# Fitting an antibody to a helical site with charged and nonpolar faces

This site poses a mixed chemical problem: its helices display nonpolar side chains, which favor burial, right beside arginines and glutamines, which need polar partners or water. The target is a prophage protein from Enterobacteriaceae, and the binder is an antibody Fv.

Target sequence: MNENEQVQPEEIHEAIGLAATYLMNSRLPIKADNLVMVLRAQEVMATCSRQRSVLEATRQYLIQRRKKPL

Starting design: VH: QITLKESGPTLVKPTQTLTLTCTFSGFSLSKPGVEVSWIRQPPGKALEWLASILVGNVKLYNPSLKSRLTVTKDTSKNQVVLTMTNMDPVDTATYYCARIRWTYLDYWGQGTLVTVSS VL: DIQMTQSPSSLSTSVGDRVTITCRASQDIDEFLAWYQQKPGKAPKLLIYDADSLESGVASRFSGSGSGTDFTFTISSLQPEDVATYFCQQTFSLLGTFGQGTKLEIK

Co-folded model of the target and the binder:
């Protein structure tokens, strides 16, 4: 069950980890602004609808967290 | 002192290709993480997003215009170039380039009016 | 695609008055909305991001509020230099869309 299921927390955490790895390799600071920047570019490049949904949910999750106290 | 400036033709005939250049001052396009958008505004109408160059040189295009648009970055000249094919009078608009910060556009060029008429 | 509907289309009021402009999104966009000011012959300028956060260097008389589908932009006391067109933009999706604008004039 892929495209119709809610994005799970472990999928979000995995996407954040991959974006953080990209930032480390690009010598950019790991922070919310840069994570969202990478996730947005990855969402554009996504080849399947499930991956795109996970990346979208992850990007939106981080945008919410930046605005709201953790 | 961060500035953006659009340049290119102000009059284009129908069917011709428009090429616009955005020149950046006060920051470098070669730095990692710099992202840029092109936006247009037909006279008296809403702003319309056209294209973006995202991190990793990933290009994002407005789907309704995607077949007509190309955006490229020339870091040696600190420029971003927009090409739009098959121009039509409905494409008459002021064209802006802008820098993306977070999810919004924090620095805009002054814009250049492009009129499409025969 | 997410439609943004602004109201009013134009507004004429007096210096010192409170000004309220609204945007409605065609779907829930959380708090992902920006407000821009565009003076005649000039480029847009970012005033408010994330619905209610004031951009650095922007006067405190400008404010924003709302979440979900209904958003409000407020000028607490209109100044002569505030004559402009004001636009909202949803920043929820990759394809940010803009409201049609509200032209603000002084009586």
């Amino acid at each position: 069950m892929n495209e119709n299921e809610q994005v799970q927390p472990e999928e979000i955490h995995e996407a954040i980890g991959l974006a953080a790895t990209y930032l480390m390799n690009s010598r950019l600071p790991i922070k919310a602004d840069n994570l969202v920047m990478v996730l947005r570019a990855q969402e554009v490049m996504a080849t399947c609808s499930r991956q795109r949904s996970v990346l979208e949910a992850t990007r939106q999750y981080l945008i919410q967290r930046r605005k709201k106290p953790l | 002192q961060i500035t953006l400036k659009e340049s290119g033709p102000t009059l284009v005939k129908p069917t011709q290709t428009l090429t616009l250049t955005c020149t950046f001052s006060g920051f470098s396009l070669s730095k990692p993480g710099v992202e840029v958008s092109w936006i247009r505004q037909p006279p008296g109408k809403a702003l319309e997003w056209l294209a973006s160059i995202l991190v990793g040189n990933v290009k994002l295009y407005n789907p309704s215009l995607k077949s007509r648009l190309t955006v490229t970055k020339d870091t040696s000249k600190n420029q971003v170039v927009l090409t739009m094919t098959n121009m039509d009078p409905v494409d008459t608009a002021t064209y802006y380039c802008a820098r993306i910060r977070w999810t919004y556009l924090d620095y805009w060029g002054q814009g250049t009016l492009v009129t499409v008429s025969s | 695609d997410i439609q943004m509907t602004q109201s009013p289309s134009s507004l004429s009021t007096s210096v010192g008055d409170r000004v309220t402009i609204t945007c409605r999104a065609s779907q829930d966009i959380d708090e992902f909305l920006a407000w821009y000011q565009q003076k005649p012959g000039k480029a847009p300028k970012l005033l408010i991001y994330d619905a209610d956060s004031l951009e650095s260097g922007v006067a405190s008389r400008f404010s924003g509020s709302g979440s979900g589908t209904d958003f409000t932009f407020t000028i607490s006391s209109l100044q002569p230099e505030d004559v402009a067109t004001y636009f909202c933009q949803q920043t929820f999706s990759l394809l940010g869309t803009f409201g049609q604008g509200t032209k603000l004039e002084i009586k």

All structures are computed, and each effect comes from comparing modelled interfaces rather than from measurement. Binder residues are marked HC (heavy chain) or LC (light chain) and numbered sequentially along each; unmarked residues belong to the target. Each round alters the parent sequence, the best design so far.

## Round 1: LC F32H and F92K

LC Phe32 in CDR-L1 rests against Ile63, while LC Phe92 in CDR-L3 contacts Gln60 and makes a backbone hydrogen bond to Arg59. What happens when both become polar?

Predicted affinity increases greatly, and both substitutions are kept. LC His32 still contacts Ile63 and hydrogen-bonds to Gln60, while LC Lys92 adds a backbone hydrogen bond to Gln60. Satisfying this glutamine may explain the pair's gain.

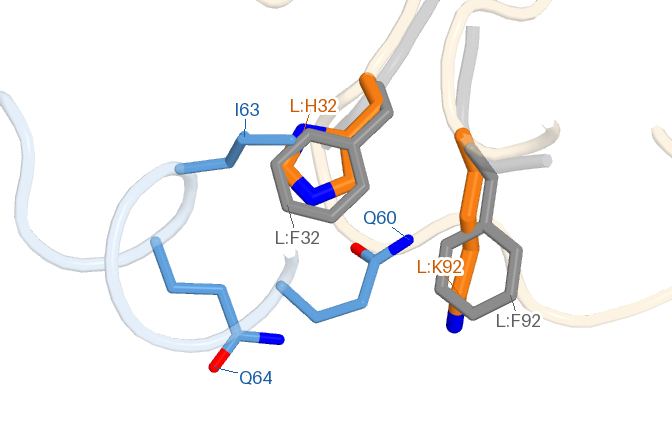
LC F32H and F92K beside Gln60, Ile63 and Gln64, with old side chains gray, new ones orange and target residues blue. Dashes in these pictures mark polar contacts in a single prediction; a bond that most other predictions lack is treated as absent in the text.

## Round 2: HC L60G, LC H32F and K92Y

HC Leu60 in CDR-H2 covers Val44, and LC His32 and LC Lys92 bond to Gln60. How do a glycine and two aromatic rings compare?

The combination is predicted to be deleterious and is dropped. LC Tyr92 hydrogen-bonds to Gln60, but LC Phe32 cannot, and HC Gly60 hardly reaches Val44. Either loss could contribute.

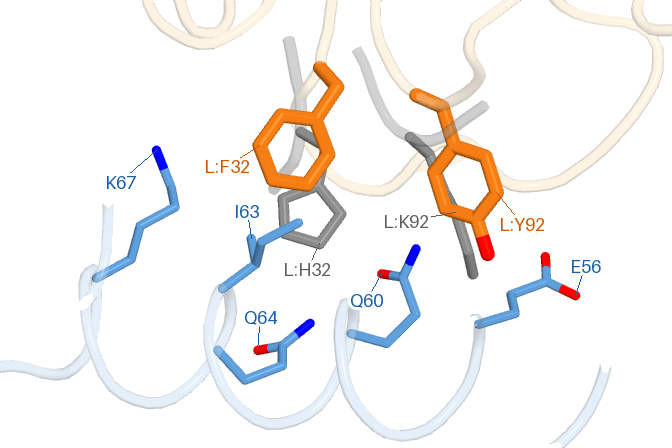
LC K92Y and H32F near Gln60 and Ile63.

## Round 3: LC D30H and D50W

Neither LC Asp30 in CDR-L1 nor LC Asp50 in CDR-L2 holds a consistent contact in this parent sequence. What do rings do here?

Predicted affinity decreases, so the parent sequence stands. LC Trp50 lies against Arg66 and Lys67, and LC His30 grazes Gln60. Removing negative charge near basic residues may cost more than the packing returns.

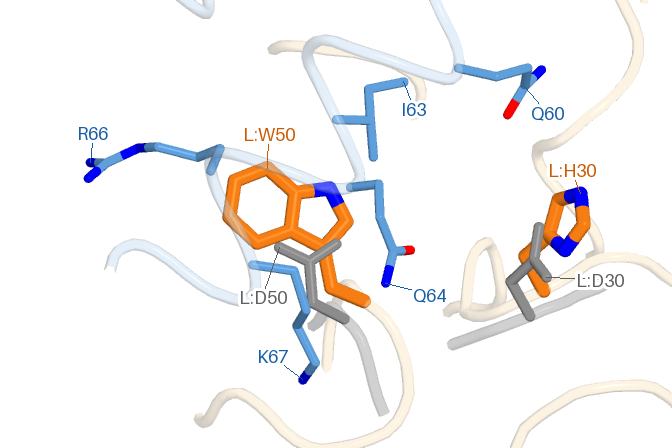
LC D50W and D30H with Gln60, Arg66 and Lys67.

## Round 4: HC E35L, G56A and L60V

HC Glu35 in CDR-H1 contacts Met37 and forms a salt bridge with Arg40. HC Gly56 brushes Tyr22, and HC Leu60 meets Val44. How does an aliphatic set fare?

Predicted affinity falls sharply, and the set is discarded. The model finds no reliable binding arrangement. Losing the salt bridge is a plausible cause, though it is not tested alone.

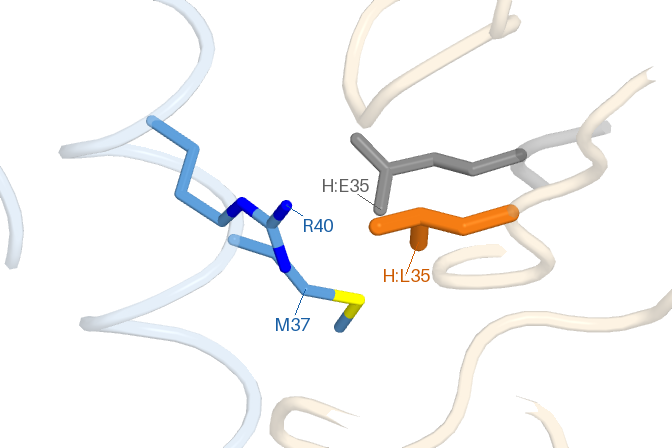
HC E35L beside Met37 and Arg40.

## Round 5: HC G33V and I100V

HC Gly33 in CDR-H1 skims Leu28 and Met37, and HC Ile100 in CDR-H3 just reaches Arg40. What does valine at both positions do?

The pair is predicted to be beneficial and joins the parent sequence. Both valines contact Met37, and HC Val33 also meets Asn34. Elsewhere, Arg66 gains partners while LC His32 loses its Gln60 bond and Ile63 contact. Better enclosure of the methionine probably helps.

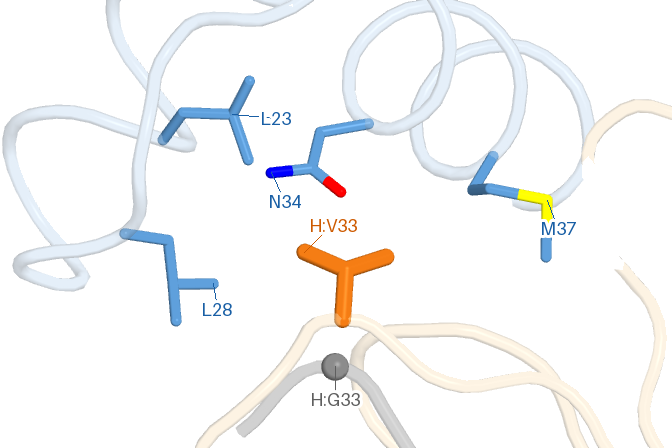
HC G33V with Leu28, Asn34 and Met37.

## Round 6: HC V55I and LC H32F

HC Val55 in CDR-H2 touches Tyr22 and Met37, and LC His32 leans on Gln60. Does more nonpolar bulk matter?

Predicted affinity is about unchanged, and neither substitution is kept. HC Ile55 trades Met37 for Val38, while LC Phe32 spans Gln60, Ile63 and Gln64. The new packing appears equivalent to the old.

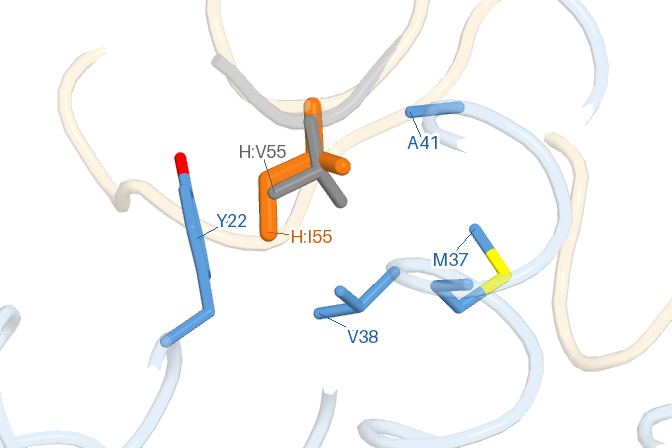
HC V55I among Tyr22, Met37 and Val38.

## Round 7: HC V58F and T103W

HC Val58 in CDR-H2 nestles against Ala41, Val44 and Met45. HC Thr103 in CDR-H3 lightly touches Val36, Arg40, Arg59 and Ile63. What follows when both become aromatic?

The pair is predicted to be strongly deleterious and is rejected. No dependable complex emerges, so crowding by either ring remains an inference.

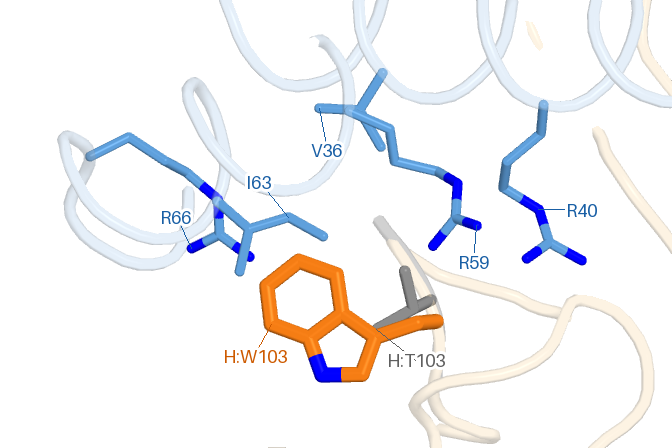
HC T103W with Val36, Arg40, Arg59 and Ile63.

## Round 8: LC E31W and Y49E

LC Glu31 in CDR-L1 grazes Lys67, and the framework residue LC Tyr49 lies against Arg66. What if ring and acid change places?

The effect is predicted to be neutral, leaving the parent sequence in place. LC Trp31 contacts Ile63 and Gln64, and LC Glu49 forms a salt bridge with Arg66. These added contacts do not explain the flat result.

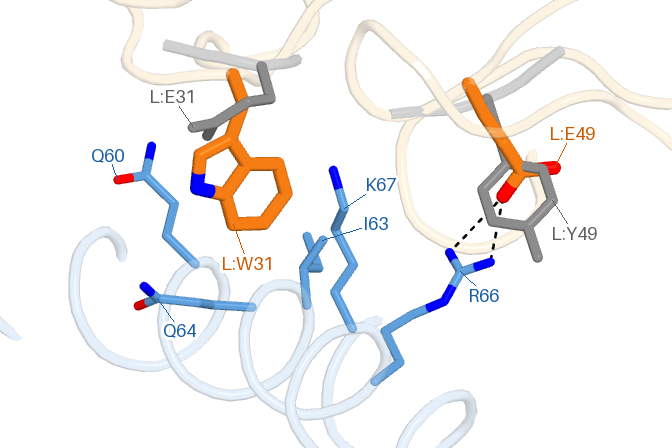
LC E31W and Y49E near Ile63, Gln64 and Arg66.

## Round 9: HC V33I and V58Y

HC Val33 meets Asn34 and Met37, while HC Val58 meets Ala41, Val44 and Met45. How do larger replacements perform?

They lower predicted affinity and are set aside. HC Ile33 exchanges Asn34 for Leu28, and HC Tyr58 retains only Met45. One or both probably exceed the available space.

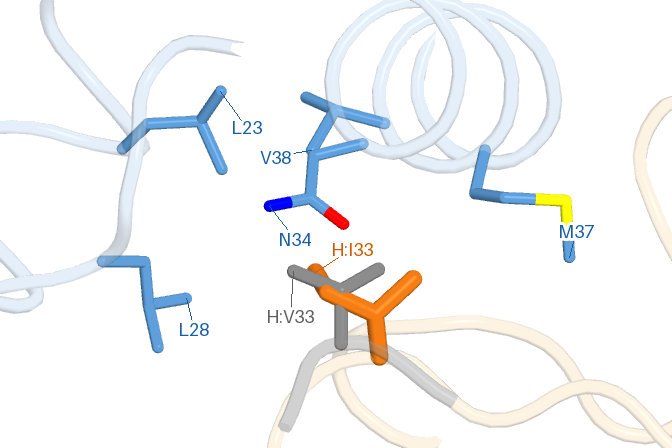
HC V33I beside Leu28, Asn34 and Met37.

## Round 10: HC V33A and Y104E, LC G96Y

HC Val33 contacts Asn34 and Met37, HC Tyr104 in CDR-H3 hydrogen-bonds to Arg66, and LC Gly96 in CDR-L3 has no regular partner. What comes of changing all three?

Predicted affinity increases, and all three are carried forward. HC Ala33 preserves the valine's contacts, HC Glu104 forms a salt bridge with Arg66, and both LC Tyr96 and HC Thr103 hydrogen-bond to Arg40. Oxygen atoms suit arginine's charged hydrogen-bond donors, a likely benefit, although no single substitution can claim the gain.

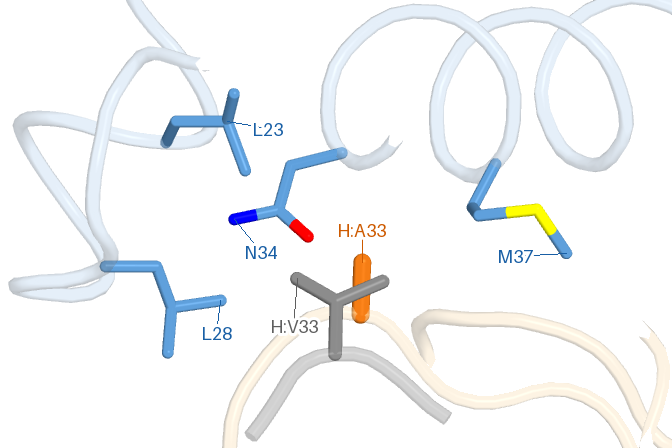
HC V33A with Asn34 and Met37.

## Round 11: LC D52R and S53E

In CDR-L2, LC Asp52 forms a salt bridge with Lys67, which LC Ser53 only brushes. What does rearranging the charges do?

Predicted affinity holds roughly level, and the parent sequence stays. LC Arg52 loses the contact, while LC Glu53 settles against Lys67. The new acid may compensate, or the original bridge may matter little.

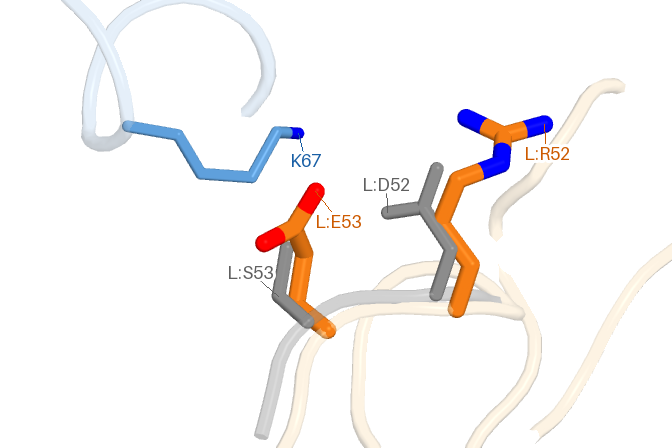
LC S53E and D52R near Lys67.

## Round 12: HC E35W and V58F, LC E31Y

HC Glu35 pairs with Arg40, HC Val58 covers the patch around Val44, and LC Glu31 now skims Gln64. How do three aromatic residues fare?

A large decrease in predicted affinity rules them out, and the model cannot place the binder with confidence. Lost charge pairing or crowding could be responsible, echoing rounds 4 and 7.

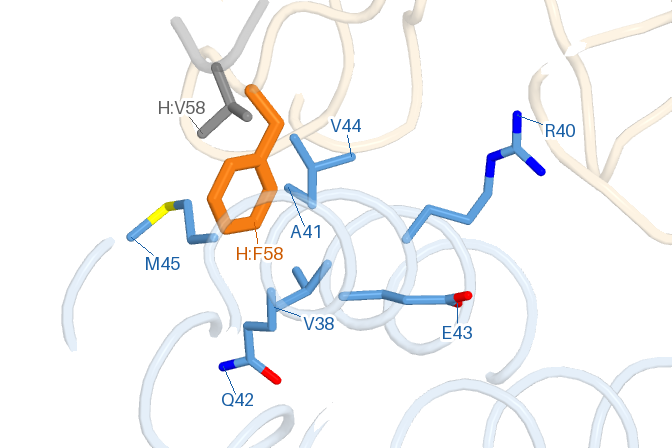
HC V58F laid onto the parent sequence's pose, near Ala41, Val44 and Met45.

## Round 13: HC A33G and LC K92H

HC Ala33 touches Asn34 and Met37, and LC Lys92 makes backbone hydrogen bonds to Arg59 and Gln60. What do glycine and histidine change?

They are predicted to be highly deleterious and are not adopted. LC His92 keeps those bonds and adds contact with Gln60, but HC Gly33 scarcely reaches Met37. Lost methyl packing and a looser loop are plausible causes, though a cost from histidine cannot be excluded.

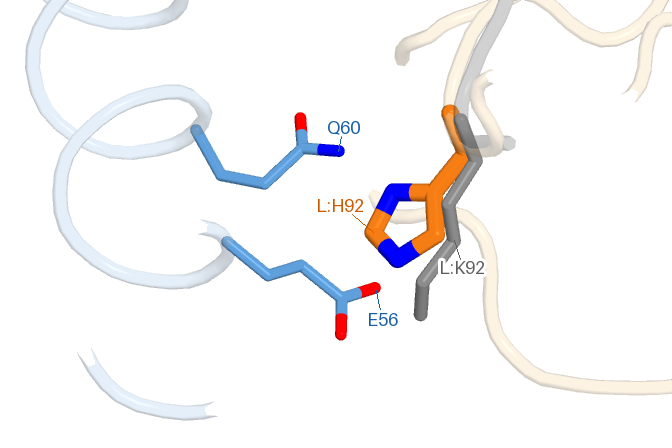
LC K92H beside Glu56 and Gln60.

## Round 14: HC K31V and R101G, LC K92L

HC Lys31 in CDR-H1 grazes Leu28, HC Arg101 in CDR-H3 grazes Met37, and LC Lys92 has its backbone bonds. Does removing three positive charges matter?

The set is predicted to be neutral and is not retained. HC Val31 and HC Gly101 remain marginal, while LC Leu92 keeps the Arg59 bond and rests on Gln60. None of these charges seems essential.

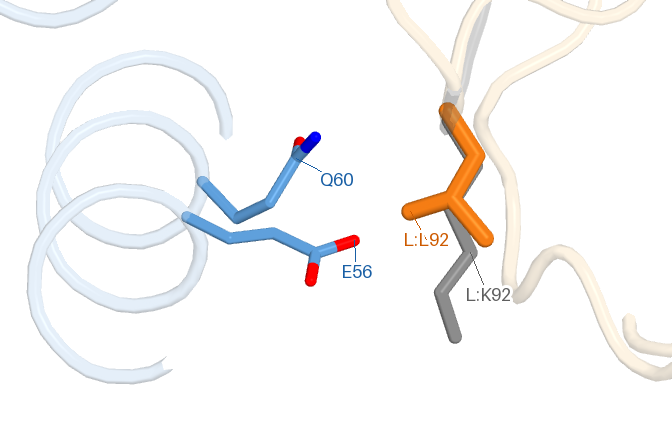
LC K92L with Glu56 and Gln60.

## Round 15: HC V55I and LC H32F

HC Val55 still touches Tyr22 and Met37, but LC His32 again hydrogen-bonds to Gln60. How does the pair from round 6 behave in this background?

Predicted affinity hardly moves, so the parent sequence remains. HC Ile55 shifts from Met37 to Val38, and the broader packing of LC Phe32 may offset lost bonds to Gln60.

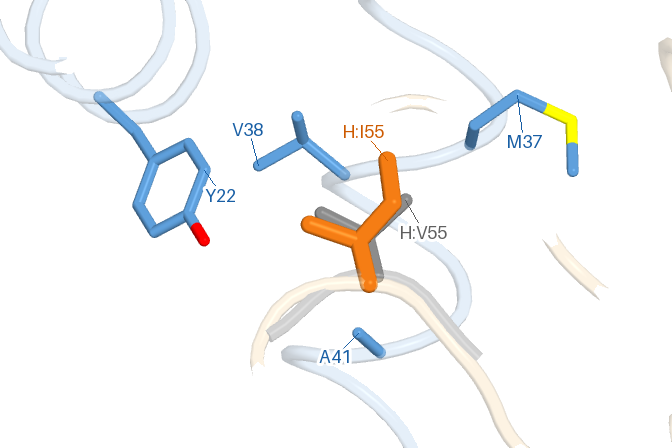
HC V55I near Tyr22, Met37 and Val38.

## Round 16: HC V55E and LC S93A

HC Val55 sits against Tyr22 and Met37, and LC Ser93 in CDR-L3 just reaches Arg59. What do an acid and an alanine bring?

Predicted affinity stays about the same, and neither is kept. HC Glu55 hydrogen-bonds to Tyr22, perhaps balancing its lost Met37 contact, while LC Ala93 remains peripheral.

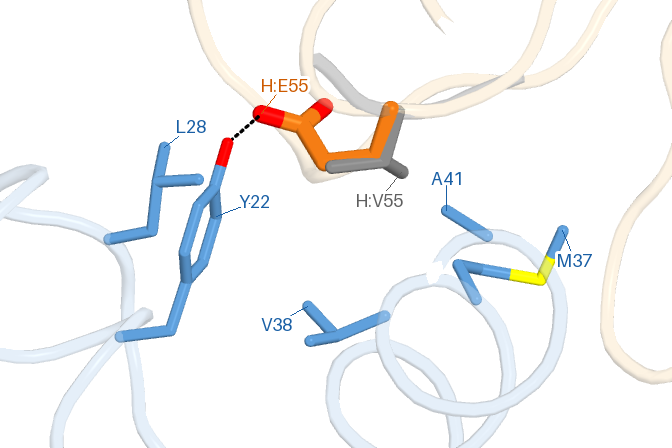
HC V55E beside Tyr22 and Met37.

## The resulting design

The best design comes from round 10, with predicted affinity far above the start. It carries HC G33A, I100V and Y104E, plus LC F32H, F92K and G96Y.

Final sequence: VH: QITLKESGPTLVKPTQTLTLTCTFSGFSLSKPAVEVSWIRQPPGKALEWLASILVGNVKLYNPSLKSRLTVTKDTSKNQVVLTMTNMDPVDTATYYCARVRWTELDYWGQGTLVTVSS VL: DIQMTQSPSSLSTSVGDRVTITCRASQDIDEHLAWYQQKPGKAPKLLIYDADSLESGVASRFSGSGSGTDFTFTISSLQPEDVATYFCQQTKSLLYTFGQGTKLEIK

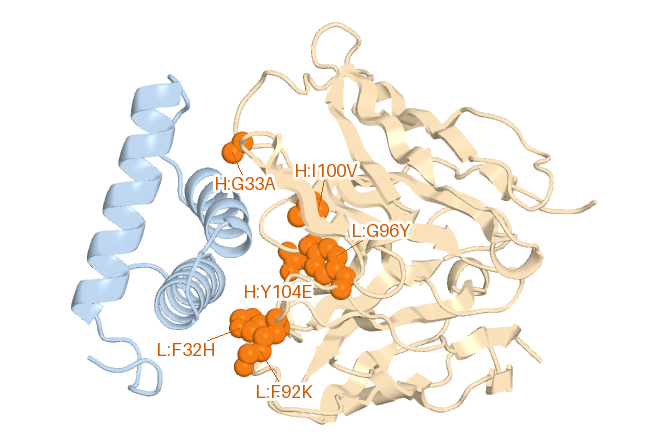
The final complex, with the target pale blue, the binder pale orange and side chains that differ from the start as orange spheres.

## What this target wants

The predictions favor oxygen-bearing partners for the target's arginines: HC Glu35, HC Thr103 and LC Tyr96 for Arg40, and HC Glu104 and LC Asp50 for Arg66. Near Gln60 they favor LC His32 with LC Lys92 over the original phenylalanines, although each tolerates a nonpolar replacement in later backgrounds.

On nonpolar surfaces they favor compact side chains: HC Ala33 and HC Val100 around Met37, and HC Val58 and HC Leu60 over Val44. HC Trp102 makes broad contact, including Val36 and Ile63, but is never varied. HC position 55 appears permissive.

Because substitutions come in groups, the warnings are tentative. The predictions disfavor replacing HC Glu35 or LC Asp50 with nonpolar residues, placing aromatic rings at HC positions 58 or 103, shortening HC Leu60, and leaving glycine at HC position 33.